The target was a winged helix-turn-helix domain-containing protein from Fusobacteriota, possibly just one domain of it: MRYTEEIIGQSAGKVWNVLSEKGELNLAALIKETSLKKEDILLAIGWLTKENKMESFKKGRGVSFKLK

The starting binder was a 125-residue nanobody (VHH): QVQLVESGGGSVQAGGSLRLSCAASGNISKLVTLGWFRQGPGKEREGVASIFKKDGSTYYTDSVKGRFTISQDNAKNTIYLQMNSLKPEDTAMYFCAGTKYYLPFGLSPKDEFYWGRGTQVTVSS

Predicted starting complex, target first:
Amino acid sequence: MRYTEEIIGQSAGKVWNVLSEKGELNLAALIKETSLKKEDILLAIGWLTKENKMESFKKGRGVSFKLK
Amino acid sequence: QVQLVESGGGSVQAGGSLRLSCAASGNISKLVTLGWFRQGPGKEREGVASIFKKDGSTYYTDSVKGRFTISQDNAKNTIYLQMNSLKPEDTAMYFCAGTKYYLPFGLSPKDEFYWGRGTQVTVSS
């Protein structure tokens, strides 16, 4: 599998759109809502974080994500 | 119920400039990304530039980087495309487009859009 800017950017768009609709979600919920593989979601999180559009935070013992 | 109306097209010689405008009206609160497509003679429609309404972040296709600038005036619900250093290959019908999706790697004609009717840009050599 090749991870290009196009593929990662498309995944970033999907994650952003789901968080916009659903609010904060953890990784398992992101997998469920986007139907993306875990690896693609982690890359999308990196992309959105680099763009300063998303933040992560601890919730209980896990990590959740929300849009800035 | 979304209406997109383009203006500012015309004819110009190579090296010249034009500024396109697109006014959005109707049920526009859903729009997240606005931008411009173009379609040259005998070519497929291609994404040119886009802007994310919330924070103004932009994307440009490689062939227009450094020459074109997209901007927005949210008070007027209008986006602009400033086109400088125009080339004959920029000749095309330019379409304003809007979507509810965040598209950080540019516009694809496969995505779902509201469309304007287009404005012609002709660049003579």

The site comprised the target's helical residues Glu5, Glu6, Gly9, Gln10, Ala12, Gly13, Trp16, Asn17, Trp47, Leu48 and Glu51, and its loop residues Lys53 and Lys68. Numbering is sequential along each chain and follows no antibody scheme. All structures and binding outcomes here were computed, and none was tested by experiment. Each round made replacements in the best design so far, called the parent, and was judged against it.

Round 1 tried S57T/Y102F/K110E. Binder Ser57, in CDR2, had hydrogen-bonded to target Lys53. In CDR3, Tyr102 had packed against target Trp16, Leu48 and Lys53, hydrogen-bonded to Glu51 and made a backbone hydrogen bond with Asn17, while binder Lys110 had no lasting contact. The variant scored far below the parent and could not be placed reliably on the target. Losing the tyrosine hydroxyl was one possible cause among the three changes.

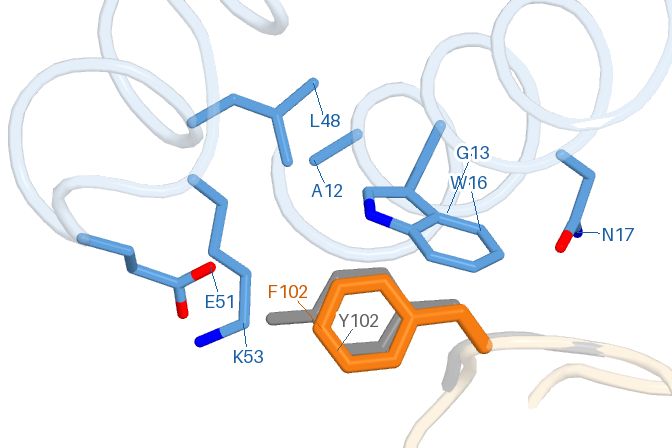
Y102F laid onto the parent's pose near target Trp16, Asn17, Leu48, Glu51 and Lys53, with the old side chain gray, the new one orange and target residues blue. Dashes in these pictures mark polar contacts in a single prediction; a bond that most other predictions lack is treated as absent in the text.

Round 2 made K53R/K54R/Y102F. The binder's own Lys53, in CDR2, had no regular partner, its neighbor Lys54 had hydrogen-bonded to the backbone of target Lys68, and Tyr102 had bonded to target Glu51. Predicted binding was reduced, and the pose was uncertain. Both arginines preserved positive charge, so suspicion fell on Y102F, although this round did not isolate it.

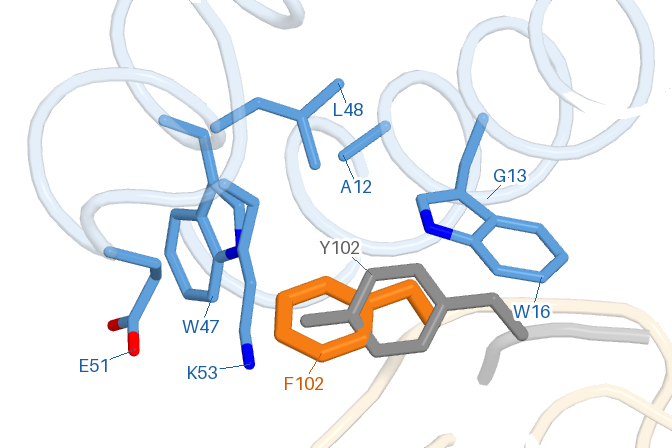
Y102F beside target Trp16, Trp47, Leu48, Glu51 and Lys53.

Round 3 tested F105Y in CDR3, where the phenylalanine had rested against target Glu5 and Glu6. Predicted binding was essentially unchanged, and the parent was kept. Tyrosine lay against the same glutamates, suggesting that its hydroxyl found room but nothing useful to do.

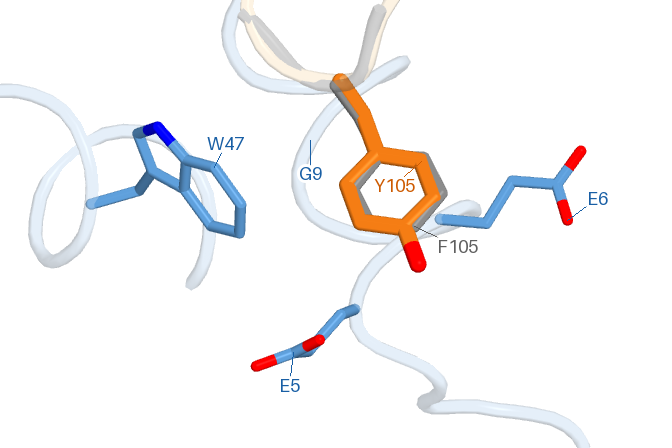
F105Y with target Glu5, Glu6, Gly9 and Trp47.

Round 4 combined K54E/Y101Q/Y102R. Binder Lys54 had bonded to the target's Lys68 backbone, Tyr101 in CDR3 had leaned on target Asn17, and Tyr102 had sat among target Trp16, Leu48 and Lys53. This design scored far below the parent, with no dependable pose. A charge reversal and the loss of two aromatic rings came together, and any of them could have contributed.

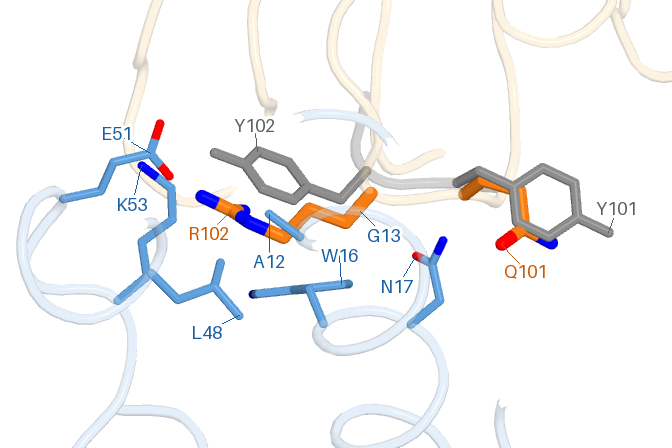
Y102R and Y101Q overlaid on the parent's pose near target Trp16, Asn17, Leu48, Glu51 and Lys53.

Round 5 made Y101E alone, replacing the ring that lay against target Asn17. Predicted binding was greatly reduced, and no clear binding arrangement emerged. Lost packing may have mattered, as may the negative charge brought toward a site that already held several glutamates.

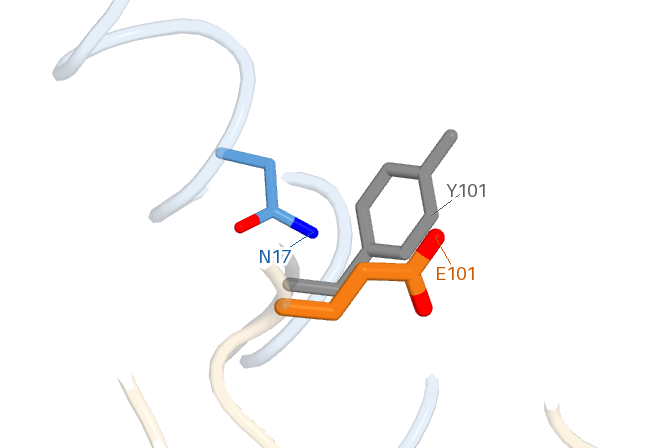
Y101E next to target Asn17.

In round 6, F105D replaced the ring beside target Glu5 and Glu6. The variant scored below the parent, and its contacts could not be assigned with confidence. Charge repulsion was a likely reason, since aspartate would place a carboxylate by those glutamates, where neutral tyrosine had been tolerated.

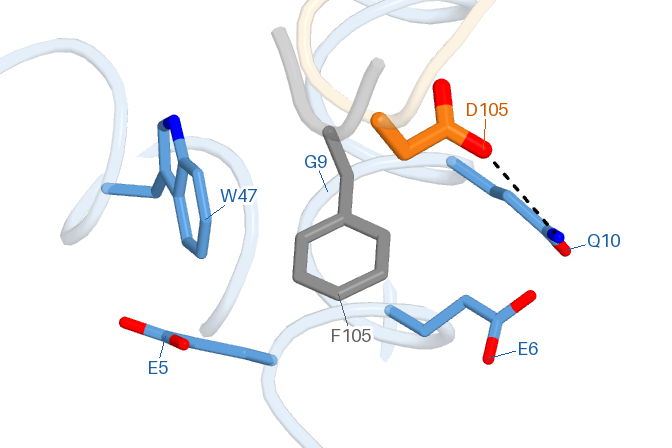
F105D near target Glu5, Glu6, Gly9, Gln10 and Trp47.

Round 7 introduced Y102K at the tyrosine that touched target Trp16, Leu48 and Lys53 and bonded to Glu51. Predicted binding was sharply reduced, leaving no trustworthy pose. Lysine could in principle pair with Glu51, but a flexible, charged chain probably could not reproduce the ring's packing, and it would also lie near the positive target Lys53.

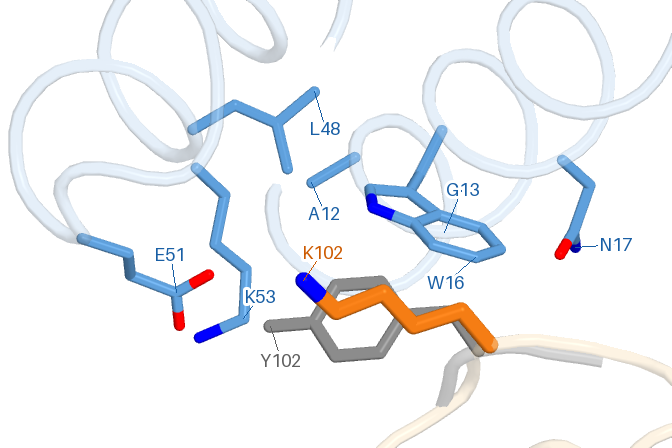
Y102K laid onto the parent's pose among target Trp16, Asn17, Leu48, Glu51 and Lys53.

Round 8 tried F105L, again changing the residue that lay on target Glu5 and Glu6. It scored about level with the parent and was not carried forward. Leucine only grazed target Gln10. Giving up the ring's packing at so little cost implied that phenylalanine had contributed little there.

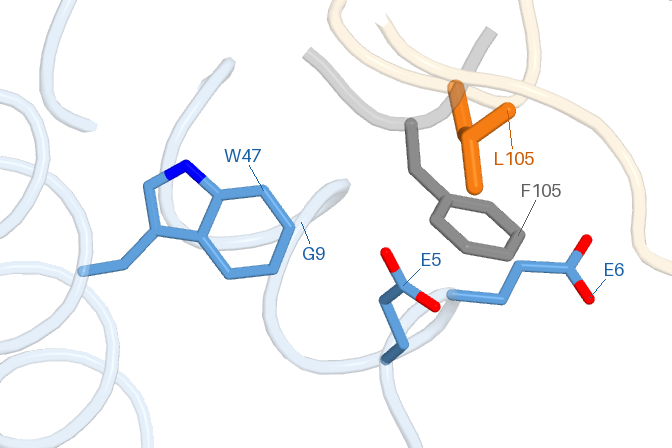
F105L with target Glu5, Glu6, Gly9 and Trp47.

Round 9 made P104Y in CDR3, where proline had nestled against target Gly9, Gly13 and Trp47. Predicted binding was reduced, and the binder's placement became doubtful. Glycines one helical turn apart leave a flat surface that a compact residue can approach closely. Tyrosine may have been too bulky for that fit, or the loop may have needed proline's rigidity.

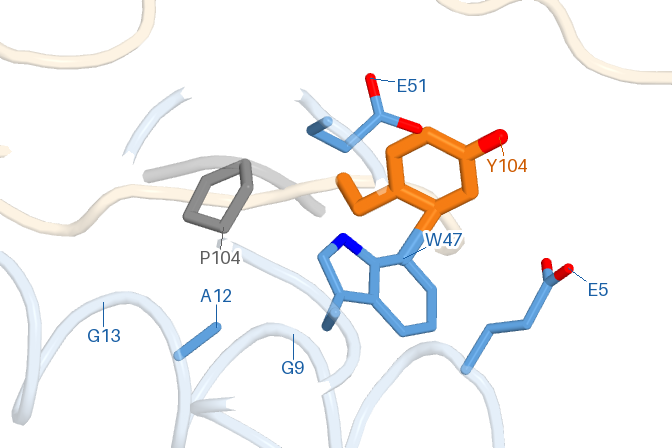
P104Y near target Gly9, Ala12, Gly13 and Trp47.

Round 10 combined S57T/Y101K/L107F. Binder Ser57 had hydrogen-bonded to target Lys53, Tyr101 had rested on target Asn17, and Leu107 in CDR3 had made no persistent contact. The variant scored above the parent and took its place, carrying all three replacements forward.

Thr57 kept the hydrogen bond, Lys101 still lay against Asn17, and Phe107 found no regular target partner, so these contacts did not explain the gain. A preference for positive charge at position 101 would fit the result of Y101E, but no single replacement could be credited.

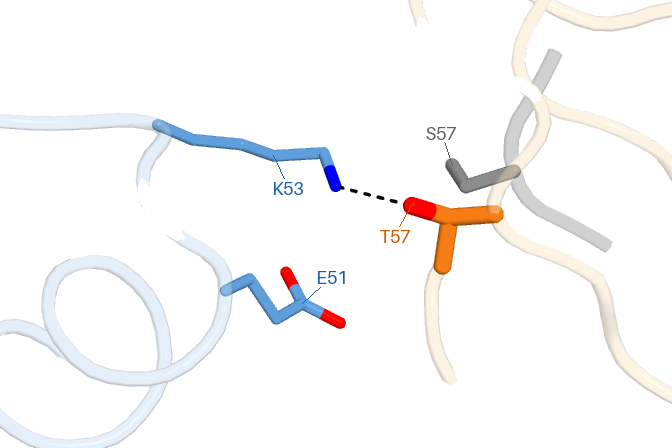
S57T beside target Glu51 and Lys53.

Round 11 applied Y102F alone to the new parent, removing the hydroxyl from the residue that packed on target Trp16, Leu48 and Lys53 and bonded to Glu51. Predicted binding was greatly reduced, with no convincing pose. Because phenylalanine retains the ring, this comparison pointed to the hydroxyl, most likely through its hydrogen bond to Glu51. It also made Y102F a plausible contributor to the losses in rounds 1 and 2.

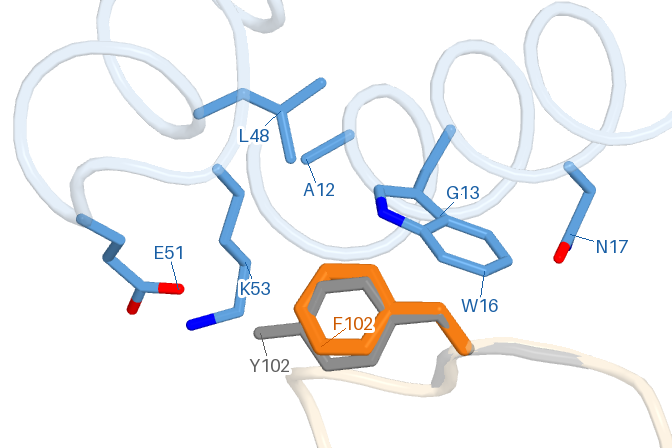
Y102F with target Trp16, Asn17, Leu48, Glu51 and Lys53.

Round 12 tried F52L/Y102I/F105V. Binder Phe52, in CDR2, had packed against target Trp16 and Lys53, Tyr102 had shared those partners and bonded to Glu51, and Phe105 in this parent had touched target Glu5, Glu6 and Gly9. The design scored far below the parent, and its interface was unresolved. Isoleucine could supply neither the ring nor the hydroxyl of Tyr102, though the other replacements may have added to the loss.

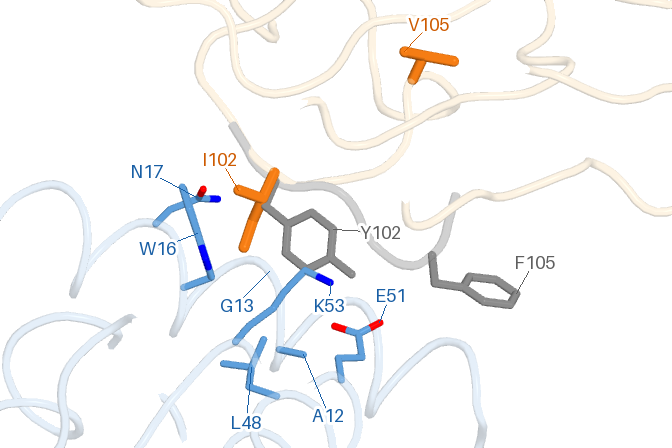
Y102I and F105V overlaid on the parent's pose, with target Trp16, Asn17, Leu48, Glu51 and Lys53.

Round 13 made F52R/T57A/F105L. Binder Phe52 had lain against target Trp16 and Lys53, Thr57 had bonded to that lysine, and Phe105 had covered target Glu5, Glu6 and Gly9. A large reduction in predicted binding followed, without a reliable pose. Since F105L had been neutral in the earlier parent, the CDR2 replacements were likelier causes: one put positive charge near target Lys53, and the other removed a hydroxyl that had bonded to it.

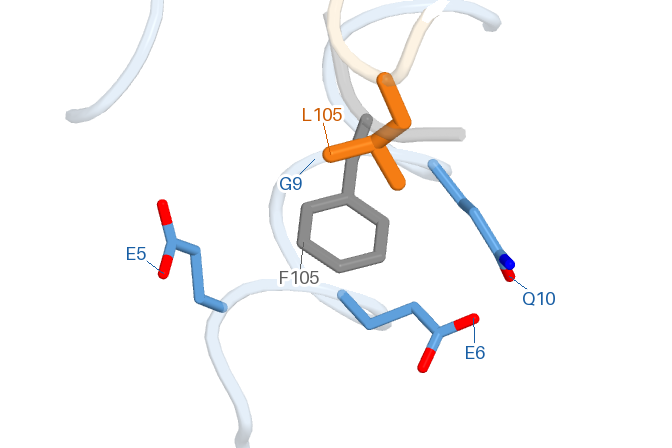
F105L near target Glu5, Glu6, Gly9 and Gln10.

Round 14 tested D55N/T57I/F105W. Binder Asp55, in CDR2, had formed a salt bridge with target Lys53, Thr57 had hydrogen-bonded to the same residue, and Phe105 had met target Glu5, Glu6 and Gly9. The variant scored far below the parent and had no well-defined position on the target. Asparagine lacks the charge and isoleucine the hydroxyl that had engaged the lysine, which could explain the result, although tryptophan's bulk could not be excluded.

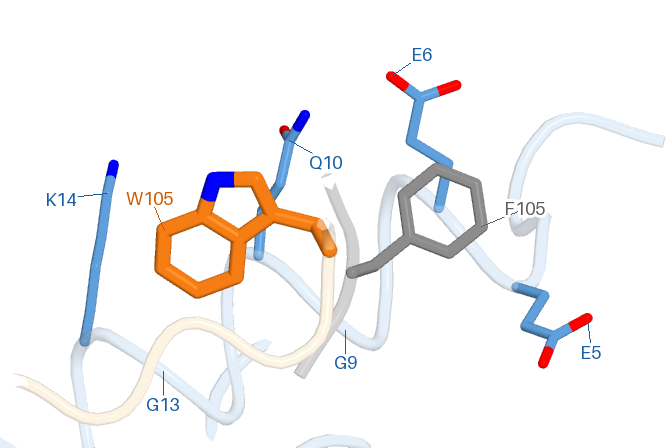
F105W with target Glu5, Glu6, Gly9, Gln10, Gly13 and Lys14.

Round 15 brought together D55W/K101Q/P104S. Binder Asp55 had paired with target Lys53, Lys101 had touched target Asn17, and Pro104 had fitted against target Gly9, Ala12, Gly13 and Trp47. Predicted binding was much reduced, and the new contacts were uncertain. The variant gave up a salt-bridging carboxylate, a positive charge and a rigid ring at once, so their costs could not be separated.

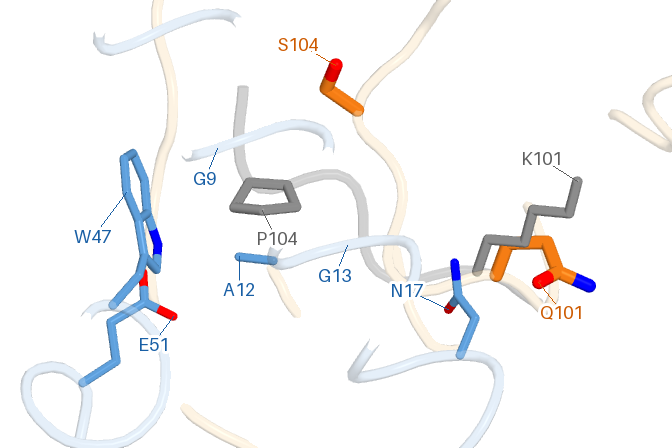
P104S and K101Q laid onto the parent's pose near target Gly9, Ala12, Gly13, Asn17 and Trp47.

In round 16, F52Y added a hydroxyl to the ring that met target Trp16 and Lys53. The design scored below the parent. Tyrosine kept both partners, so the contacts offered no clear explanation. Perhaps the hydroxyl was crowded, or was partly shielded from water without gaining a hydrogen bond.

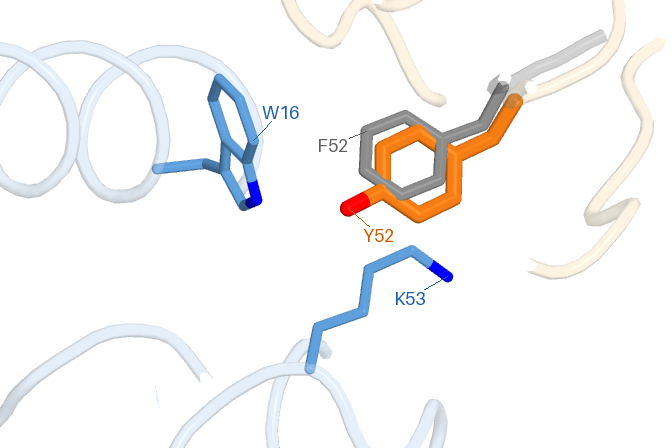
F52Y beside target Trp16 and Lys53.

Round 17 tried F52W at the same contact with target Trp16 and Lys53. Predicted binding was greatly reduced, and no pose could be trusted. Together with F52Y, this suggested a snug space that suited phenylalanine, with a cost that grew as the side chain became larger.

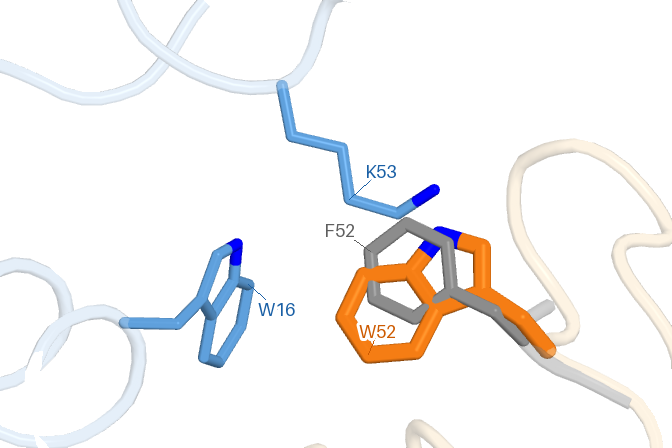
F52W beside target Trp16 and Lys53.

Round 18 made F105K, replacing the ring that lay against target Glu5, Glu6 and Gly9. Predicted binding was greatly improved, and the variant became the parent. Lys105 formed a salt bridge with Glu5 while still packing against Glu6 and Gly9. Complementary charge was the likely reason, and it fitted the other single replacements here: neutral tyrosine and leucine changed little, while negative aspartate scored lower.

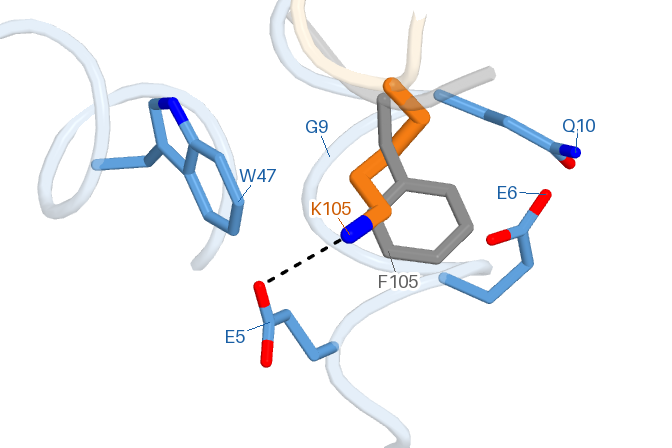
F105K with target Glu5, Glu6, Gly9, Gln10 and Trp47.

The best design overall carried S57T/Y101K/F105K/L107F, had a confidently predicted interface and scored far above the start: QVQLVESGGGSVQAGGSLRLSCAASGNISKLVTLGWFRQGPGKEREGVASIFKKDGTTYYTDSVKGRFTISQDNAKNTIYLQMNSLKPEDTAMYFCAGTKKYLPKGFSPKDEFYWGRGTQVTVSS

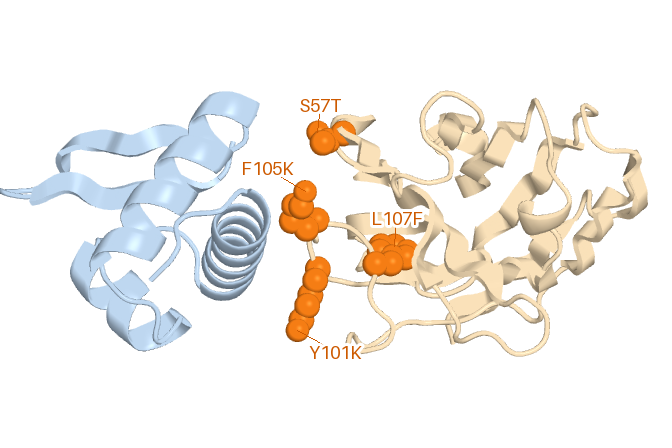
The whole final complex, with the target pale blue, the binder pale orange and the side chains that differ from the start as orange spheres.

The predictions favored a binder whose CDR3 matched both the shape and the charge of the site. Position 102 called for tyrosine, with its ring against target Trp16, Leu48 and Lys53 and its hydroxyl available to Glu51. Compact Pro104 suited the surface formed by target Gly9, Ala12, Gly13 and Trp47. At position 105, a positively charged lysine facing target Glu5 and Glu6 gave the only gain traceable to a single replacement. Lysine was also acceptable at position 101, beside target Asn17, though its benefit was never separated from those of Thr57 and Phe107.

In CDR2, the predictions favored phenylalanine at position 52, against target Lys53 and Trp16, the latter also touched by the untested Val32 of CDR1. The best design kept the acidic Asp55 and the small, hydroxyl-bearing Thr57 engaged with target Lys53, and binder Lys54 bonded to the backbone of target Lys68. Evidence for those three was less direct, because they were only changed in combinations.

The replacements to avoid, by these predictions, were acidic residues at binder positions 101 and 105, rings larger than phenylalanine at 52, a bulky residue such as tyrosine at 104, and any loss of Tyr102, even to phenylalanine.